# Nanobody recognition of the endodeoxyribonuclease RusA

The target is crossover junction endodeoxyribonuclease RusA.

Target sequence: MRPTVRLQLPYPPSVNSYWRANGHRRFISKEGVAFTKEVDLIVKQSGAKSFGENRVAISVMIHPRSKRKFDLDNTLKAILDALMKAGMYNDDSQIDYIEIARGEAVPKGAAVIHLYDFIGEEHGSTK

Starting nanobody sequence: QVQLQESGGGLVQPGGSLRLSCSASGSSIKNYFFGWYRQALGKQRELVANISLFSFANYIDSVKGRFTISRDNAKNMVYLQMNSLKPEDTAVYFCNAEPPKPLSSGGEYEYWGQGTQVTVSS

Backbone model:
Amino acid sequence: MRPTVRLQLPYPPSVNSYWRANGHRRFISKEGVAFTKEVDLIVKQSGAKSFGENRVAISVMIHPRSKRKFDLDNTLKAILDALMKAGMYNDDSQIDYIEIARGEAVPKGAAVIHLYDFIGEEHGSTK
Amino acid sequence: QVQLQESGGGLVQPGGSLRLSCSASGSSIKNYFFGWYRQALGKQRELVANISLFSFANYIDSVKGRFTISRDNAKNMVYLQMNSLKPEDTAVYFCNAEPPKPLSSGGEYEYWGQGTQVTVSS
């Protein structure tokens, strides 16, 4: 079992801001590209090794810019996609466990990420 | 900022049990990610078990089925129940805490206790 990988990411674009439409085509927005490039830099600077094809678990703490209500799940797609593009894992299907929560508001917002091996919980299968 | 204090270590015979406790003070542990690490004499510190914000637990293969990590957020405590102890489990055991907060919020991104010695006599 490898140690947990801890990453601090900038506040992610919403799922609605991550994609743009141009006629019949869909593409990653400028906001999405900028976020993905910043995540790639953070991953490289961390020295974290890829999980390869191993099963992965992720814990996410979203720190908003303000106390205004927002939907947590709107932040997930950008985070998971950016981590994949940065090479932490090969495919989103490797993620077997996700937990996400609201943290306190901070200037400019942030997402604090823990990536670790998914080994499974045997106590949840006692039936 | 949190301070961690381990307790519950000691000398035990093979096959015995110990329960390690990690007492946290200074902050609620509610949103912290915790781990138990151990360091045997002359070896590198290794992760033994971790527990997520919502009590999802993982173990190294050599302790799976024998050790149980748990947390009690109301008491600000994290535990490691160690059963069927073996001489190779002899080490100093450390509690580690990682807050899920940005570094710009001040404080450290991880905290360590001082360790507690576990010795399993051969």
């Amino acid at each position: 079992m490898r140690p947990t990988v801890r990453l601090q990411l900038p506040y992610p674009p919403s799922v609605n801001s991550y994609w743009r439409a141009n006629g019949h085509r869909r593409f990653i927005s400028k906001e999405g590209v900028a976020f993905t490039k910043e995540v790639d830099l953070i991953v490289k600077q961390s020295g974290a090794k890829s999980f390869g094809e191993n099963r992965v678990a992720i814990s996410v703490m979203i720190h908003p810019r303000s106390k205004r209500k927002f939907d947590l799940d709107n932040t997930l797609k950008a985070i998971l996609d950016a981590l994949m593009k940065a090479g932490m894992y090969n495919d989103d299907s490797q993620i077997d466990y996700i937990e996400i929560a609201r943290g306190e508001a901070v200037p400019k917002g942030a997402a604090v990420i823990h990536l670790y091996d998914f080994i499974g919980e045997e106590h949840g299968s006692t039936k | 900022q949190v301070q961690l204090q381990e307790s519950g270590g000691g000398l035990v015979q093979p096959g015995g049990s110990l329960r390690l406790s990690c007492s946290a003070s200074g902050s609620s542990i509610k949103n912290y990610f915790f781990g138990w690490y151990r360091q045997a004499l002359g070896k590198q510190r290794e992760l033994v078990a971790n527990i997520s914000l919502f009590s999802f637990a993982n173990y190294i293969d050599s302790v799976k089925g024998r050790f149980t990590i748990s947390r009690d957020n109301a008491k600000n405590m994290v535990y490691l129940q160690m059963n069927s102890l073996k001489p190779e489990d002899t080490a100093v055991y450390f509690c580690n805490a990682e807050p899920p907060k940005p570094l710009s919020s001040g404080g450290e991104y991880e905290y360590w206790g001082q360790g507690t010695q576990v010795t399993v006599s051969s």

Every structure and binding outcome here comes from prediction rather than experiment.

## CDR3 and the target's strands

The first design makes Pro99→Ser in the binder's CDR3 (each chain is numbered sequentially, not by an antibody scheme). The proline only grazes target Arg6. Predicted affinity is higher, and this design becomes the incumbent, the best so far and the basis for further mutations. Ser99 forms a backbone hydrogen bond to Arg6, plausibly because removing the proline ring frees the backbone and restores its amide hydrogen.

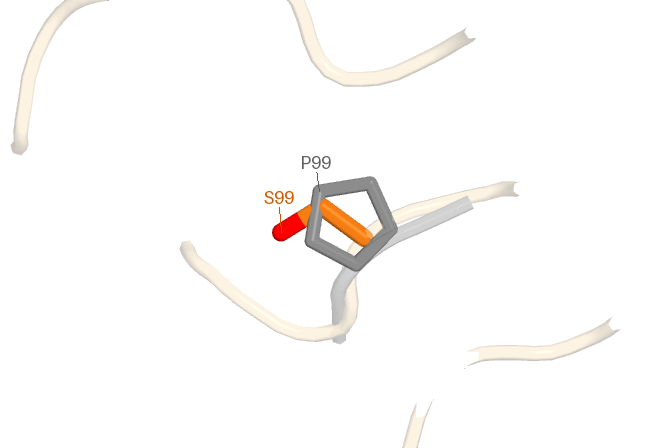
Pro99→Ser, with no target residue near enough to draw; close-ups show old side chains in gray, new ones in orange and target residues in blue. Each close-up shows one of several predicted models, with close polar atoms joined by dashes; the discussion ignores those that don't recur across predictions.

Pro102→Asn replaces a ring that rests against target Gln8, His63, Val106, Ala110 and Val112. The modelled interaction gets much weaker. Asn102 hydrogen-bonds to Gln8 but loses Val112. The new bond probably cannot repay the cost of putting a polar amide in a largely nonpolar patch.

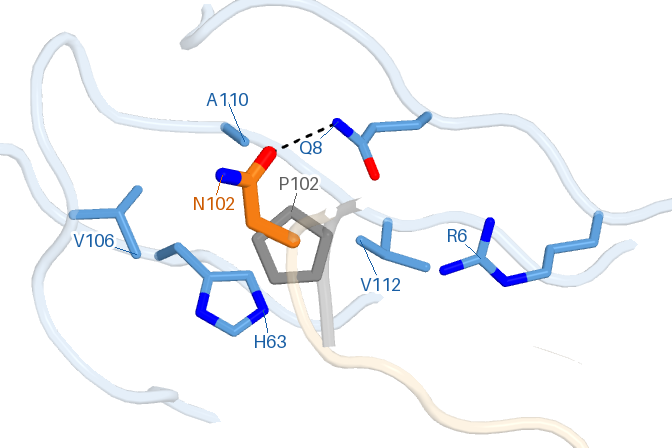
Pro102→Asn amid target Gln8, His63, Val106, Ala110 and Val112.

Pro102→Val puts a different side chain in that same patch. It is predicted to be tolerated, though without gain, so proline stays. Valine keeps His63, Val106 and Ala110 while giving up Gln8 and Val112. Since it too loses Val112, asparagine's polarity looks like the real liability.

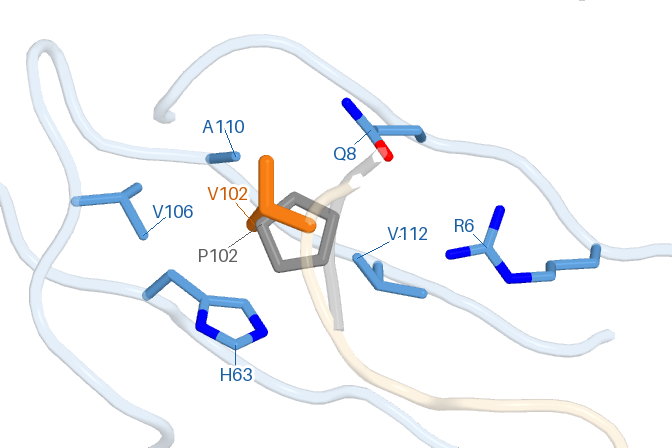
Pro102→Val amid target Gln8, His63, Val106, Ala110 and Val112.

In Asn31→Phe/Asn50→Val/Pro100→Phe, the outgoing Asn31 and Pro100 both lie against target Met61, with Pro100 also bonded through its backbone to His63. Asn50 skims target Met1, Thr4 and Tyr116. The combination is predicted to be advantageous and becomes the incumbent. Phe31 still meets Met61, and Val50 makes no lasting contact. Phe100 keeps the proline's contacts and spreads over target Ser59, Val112 and His114. That wider coverage may explain the gain, although this design cannot separate the mutations.

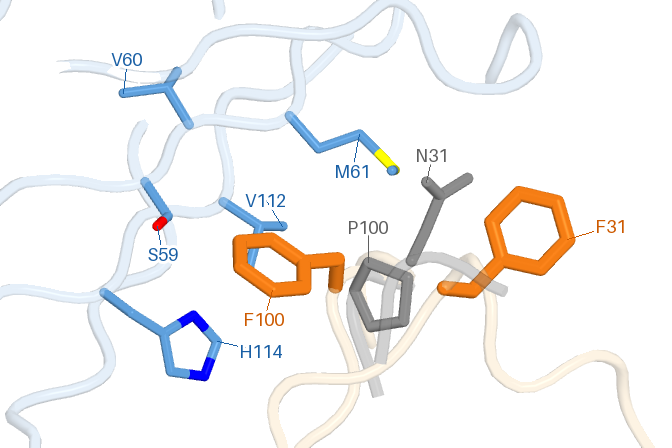
Pro100→Phe and Asn31→Phe with target Ser59, Val60, Met61, Val112 and His114.

Leu103→Val alters a residue that holds target Gln8 by a backbone hydrogen bond. By the model, the nanobody is more likely to bind, and valine is carried forward. The bond persists, and neighbouring Pro102 regains a contact with Gln8 lost in the previous design. Valine's preference for an extended backbone may help seat this stretch.

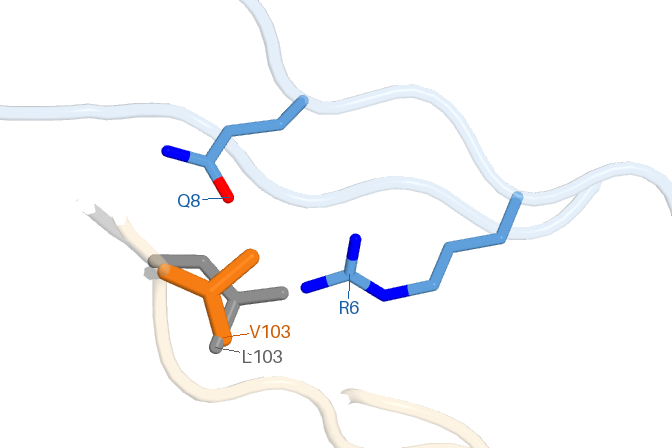
Leu103→Val beside target Arg6 and Gln8.

Val50→Leu/Ser99→His/Phe100→Met changes a slight contact with target Thr4, the residue bonded to Arg6, and the ring covering Met61 and its neighbours. Predicted affinity is essentially unchanged, and the incumbent stands. Leu50 reaches target Met1, His99 retains the backbone bond, and Met100 covers the same surface plus Val60, while binder Glu98 loses its hydrogen bond to target His114. Position 100 may need nonpolar bulk more than aromaticity.

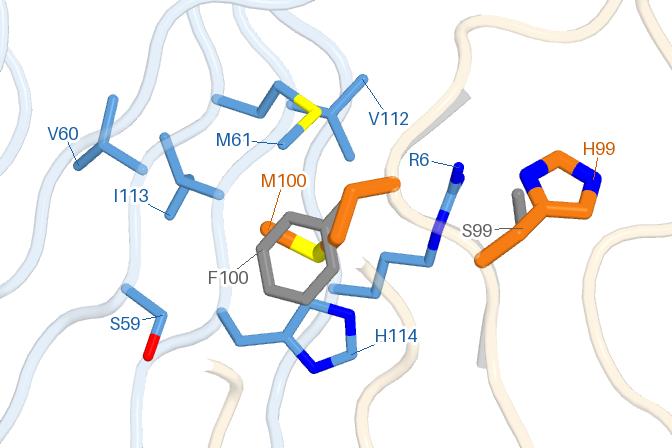
Phe100→Met and Ser99→His with target Arg6, Met61, Val112 and His114.

## CDR2 around target Glu99

The next design is Ser55→Thr/Phe56→Arg/Ser99→Asn. Ser55 brushes target Glu122 and Thr126, Phe56 nestles against Tyr97, Tyr116 and Phe118, and Ser99 bonds to Arg6. Predicted affinity is far lower. Arg56 keeps the aromatic neighbours and adds a salt bridge to Glu122 and a hydrogen bond to the Ile119 backbone. Thr55 makes no stable contact, and Asn99 keeps its bond. However, binder Phe54 loses its backbone hydrogen bond to target Glu99. CDR2 may be displaced, but no single mutation can be blamed.

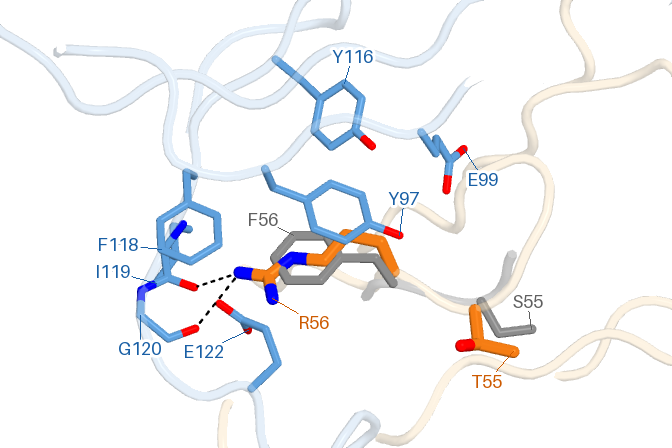
Phe56→Arg and Ser55→Thr near target Tyr97, Tyr116, Phe118 and Glu122.

Leu53→Val shortens a residue whose backbone hydrogen-bonds to target Glu99. The mutation is predicted to be severely damaging. Val53 only grazes Met61 and Glu99, and the backbone bonds from both positions 53 and 54 disappear. Branching next to the backbone probably disturbs the loop shape that presents them.

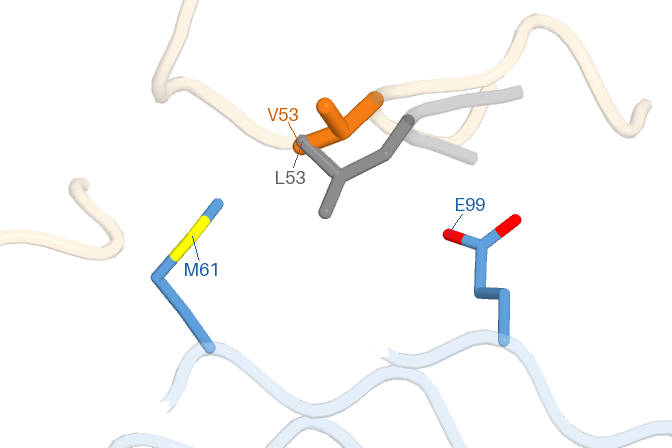
Leu53→Val beside target Met61 and Glu99.

Ser55→Arg/Asn58→Ser/Phe100→Asn replaces the peripheral serine, an asparagine that touches target Ile119 and bonds to the Asp117 backbone, and the ring over Met61. The modelled interaction gets weaker. Arg55 finds no steady partner, and Ser58 keeps the bond but leaves Ile119. Asn100 hydrogen-bonds to His114 yet uncovers target Ser59 and Val112. Binder residues 53 and 54 again lose their backbone bonds to Glu99, so both lost packing and a disturbed CDR2 could contribute.

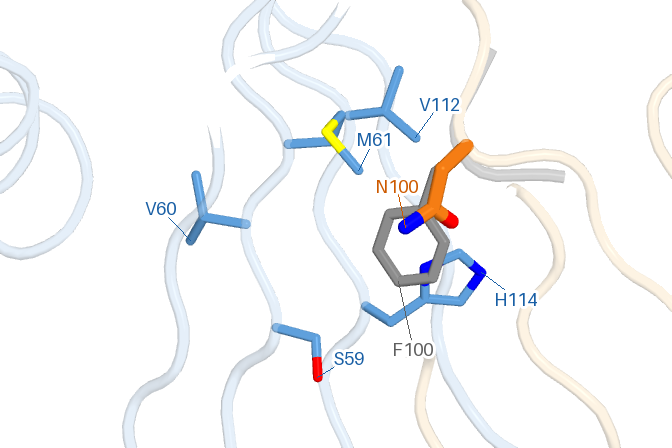
Phe100→Asn over target Ser59, Val60, Met61, Val112 and His114.

## Around target Met61 and the aromatic cluster

Phe31→Asn restores the starting CDR1 residue in place of a ring lying on target Met61. Predicted affinity holds level, so the incumbent keeps Phe31. Asparagine touches Met61 too, suggesting that the ring adds little.

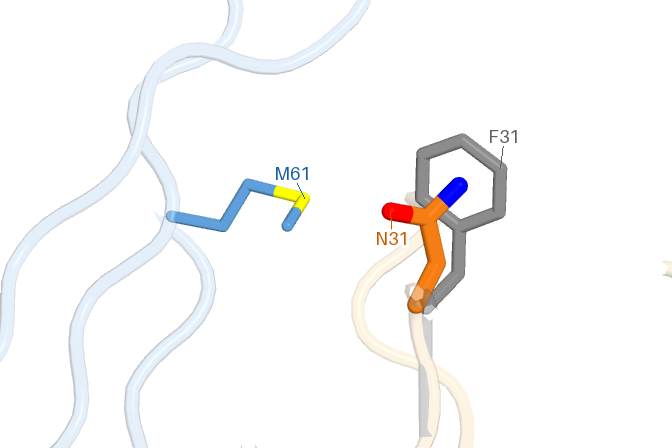
Phe31→Asn beside target Met61.

Phe56→His exchanges the ring that sits among target Tyr97, Tyr116 and Phe118. The model finds this design about as likely to bind as the incumbent, which stays. His56 retains those contacts and hydrogen-bonds to Tyr116. A flat ring seems sufficient, and the added bond may merely offset histidine's greater polarity.

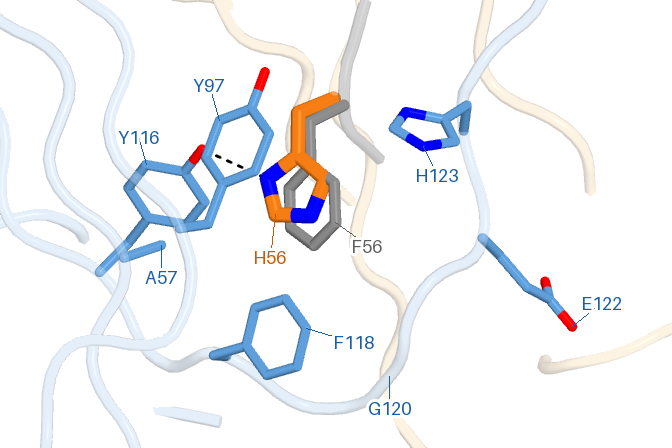
Phe56→His among target Tyr97, Tyr116 and Phe118.

In Phe54→Val/Asn58→Tyr/Phe100→Met, the outgoing Phe54 bonds to target Glu99 and leans on it and Ala101. Asn58 engages Asp117 and Ile119, and Phe100 covers the Met61 surface. Predicted affinity drops sharply. Val54 loses the backbone bond and Ala101, while Tyr58 trades the Asp117 bond for packing on target Met1, Thr4 and Tyr116. Met100 keeps most contacts and appeared earlier in a tolerated design, so suspicion falls on the CDR2 mutations.

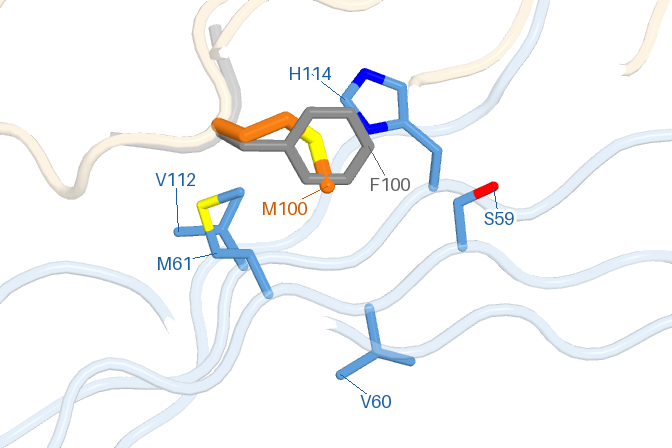
Phe100→Met over target Ser59, Val60, Met61, Val112 and His114.

Phe31→Asn/Val50→Asn restores starting residues where phenylalanine meets target Met61 and valine skims Thr4. The modelled interaction gets stronger, making this the incumbent. Asn31 keeps Met61, and Asn50 lightly touches Met1 and Tyr116. Because Phe31→Asn alone was neutral, position 50 or the pairing is probably responsible, though the contacts do not show why. The result also points to Phe100 as the useful part of Asn31→Phe/Asn50→Val/Pro100→Phe.

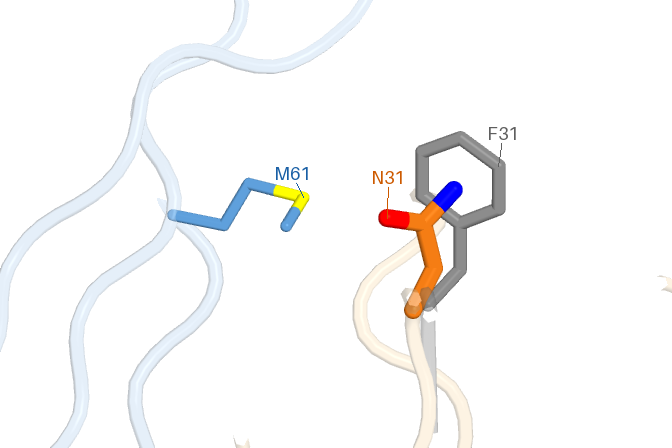
Phe31→Asn next to target Met61.

## The rim near the target's termini

Tyr59→Phe removes the hydroxyl from a binder residue that only brushes target Met1, Ile119 and Gly124. The change is predicted to be neutral and is not kept. Phe59 still grazes Met1 and Ile119, so the hydroxyl appears dispensable.

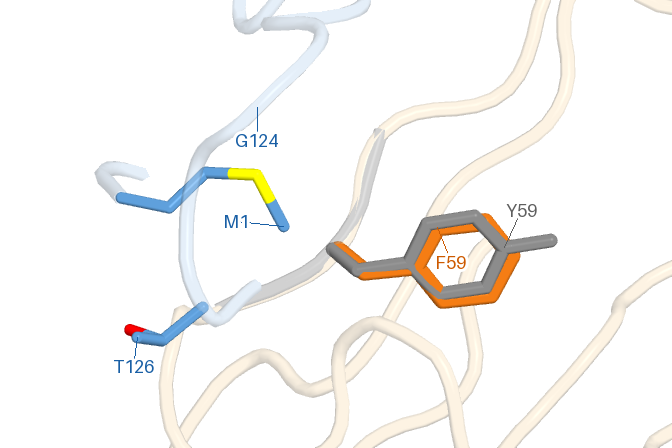
Tyr59→Phe near target Met1, Gly124 and Thr126.

Phe33→Leu/Asn50→Tyr/Tyr59→Ala changes a CDR1 ring set against target Thr4, His114 and Tyr116, along with the lightly engaged residues 50 and 59. This design is less likely to bind, by the model. Leu33 keeps the same partners, Tyr50 presses on Met1 and Tyr116 and bonds to the Asp117 backbone, and Ala59 just reaches Met1. The contacts offer no clear explanation; a poorer leucine fit or crowding by tyrosine is possible.

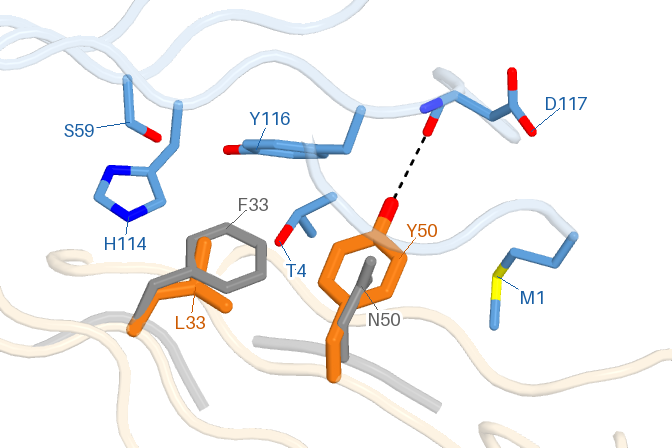
Phe33→Leu and Asn50→Tyr near target Met1, Thr4, His114, Tyr116 and Asp117.

Tyr59→Gly removes the whole side chain from its loose perch near target Met1, Ile119 and Gly124. Predicted affinity hardly moves, and tyrosine remains. Glycine still brushes Met1 and Ile119, which suggests that Ala59 was not the previous design's problem.

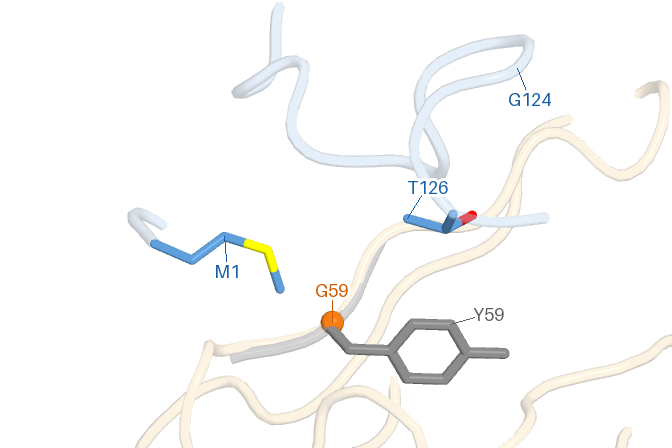
Tyr59→Gly near target Met1, Gly124 and Thr126.

Tyr59→Ser tries a small polar group at the same loosely held position. It is predicted to be tolerated, leaving the incumbent in place. The faint Met1 and Ile119 contacts persist, as expected of a position that contributes little.

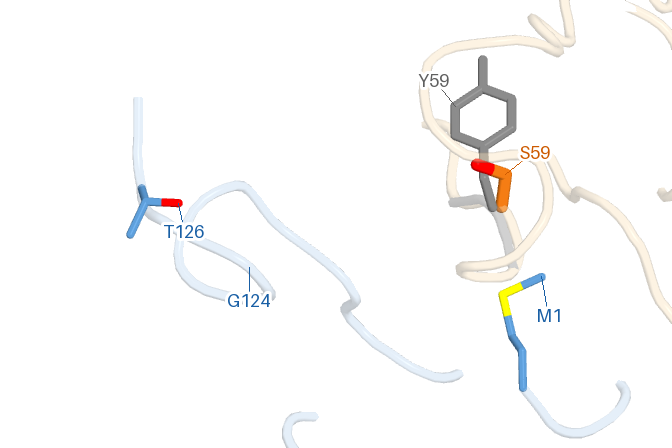
Tyr59→Ser near target Met1, Gly124 and Thr126.

## Between CDR2 and CDR3

Asn50→Gly/Ser99→Gly strips the side chains from a residue skimming target Met1 and Tyr116 and from the one whose backbone bonds to Arg6. The modelled interaction gets far weaker. Gly50 has no lasting contact, and Gly99 loses the bond and only grazes Gln8. The nanobody shifts, with its Phe33 sliding from target Thr4 and Tyr116 toward Ser59 and Val112. Added flexibility or lost support could be responsible, from either mutation or both.

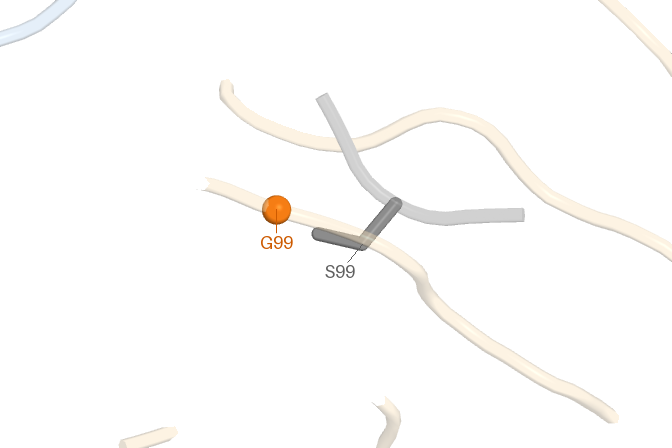
Ser99→Gly, with no target residue close enough to draw.

## What RusA asks of a binder

The best design is the incumbent produced by Phe31→Asn/Val50→Asn. It differs from the start by Pro99→Ser/Pro100→Phe/Leu103→Val, with much higher predicted affinity and a confidently modelled interface.

Final nanobody sequence: QVQLQESGGGLVQPGGSLRLSCSASGSSIKNYFFGWYRQALGKQRELVANISLFSFANYIDSVKGRFTISRDNAKNMVYLQMNSLKPEDTAVYFCNAESFKPVSSGGEYEYWGQGTQVTVSS

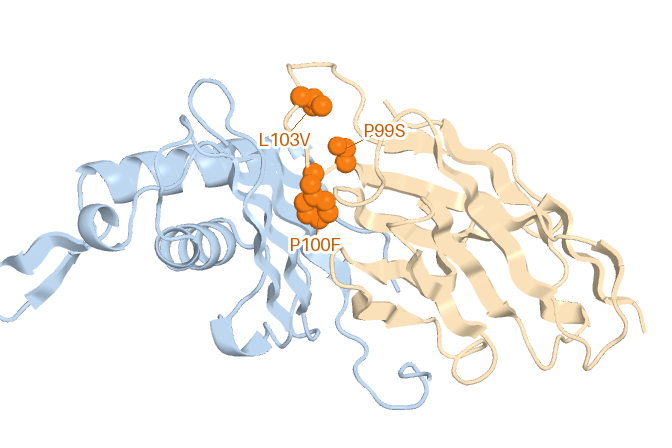
The final complex, with the target in pale blue, the binder in pale orange and side chains that differ from the start as orange spheres.

The predictions favor a CDR3 that makes backbone hydrogen bonds from residues 99 and 101 to target Arg6, from 100 to His63 and from 103 to Gln8. Serine is preferred to proline at 99, and valine to leucine at 103. Position 100 appears to want a large nonpolar side chain over target Met61, Val112 and His114, while 102 suits compact, nonpolar proline or valine.

In CDR2, the predictions favor keeping Ser52, Leu53 and Phe54 hydrogen-bonded to target Glu99, with a phenylalanine or histidine ring at 56 against Tyr97, Tyr116 and Phe118. Phe33 and Asn50 are best retained, whereas binder position 59 accepts varied residues and 31 needs no ring.

They disfavor asparagine at 102, valine at 53 and paired glycines at 50 and 99. Every design that gives up a backbone bond to target Glu99 has lower predicted affinity, even when it gains a salt bridge or hydrogen bond elsewhere.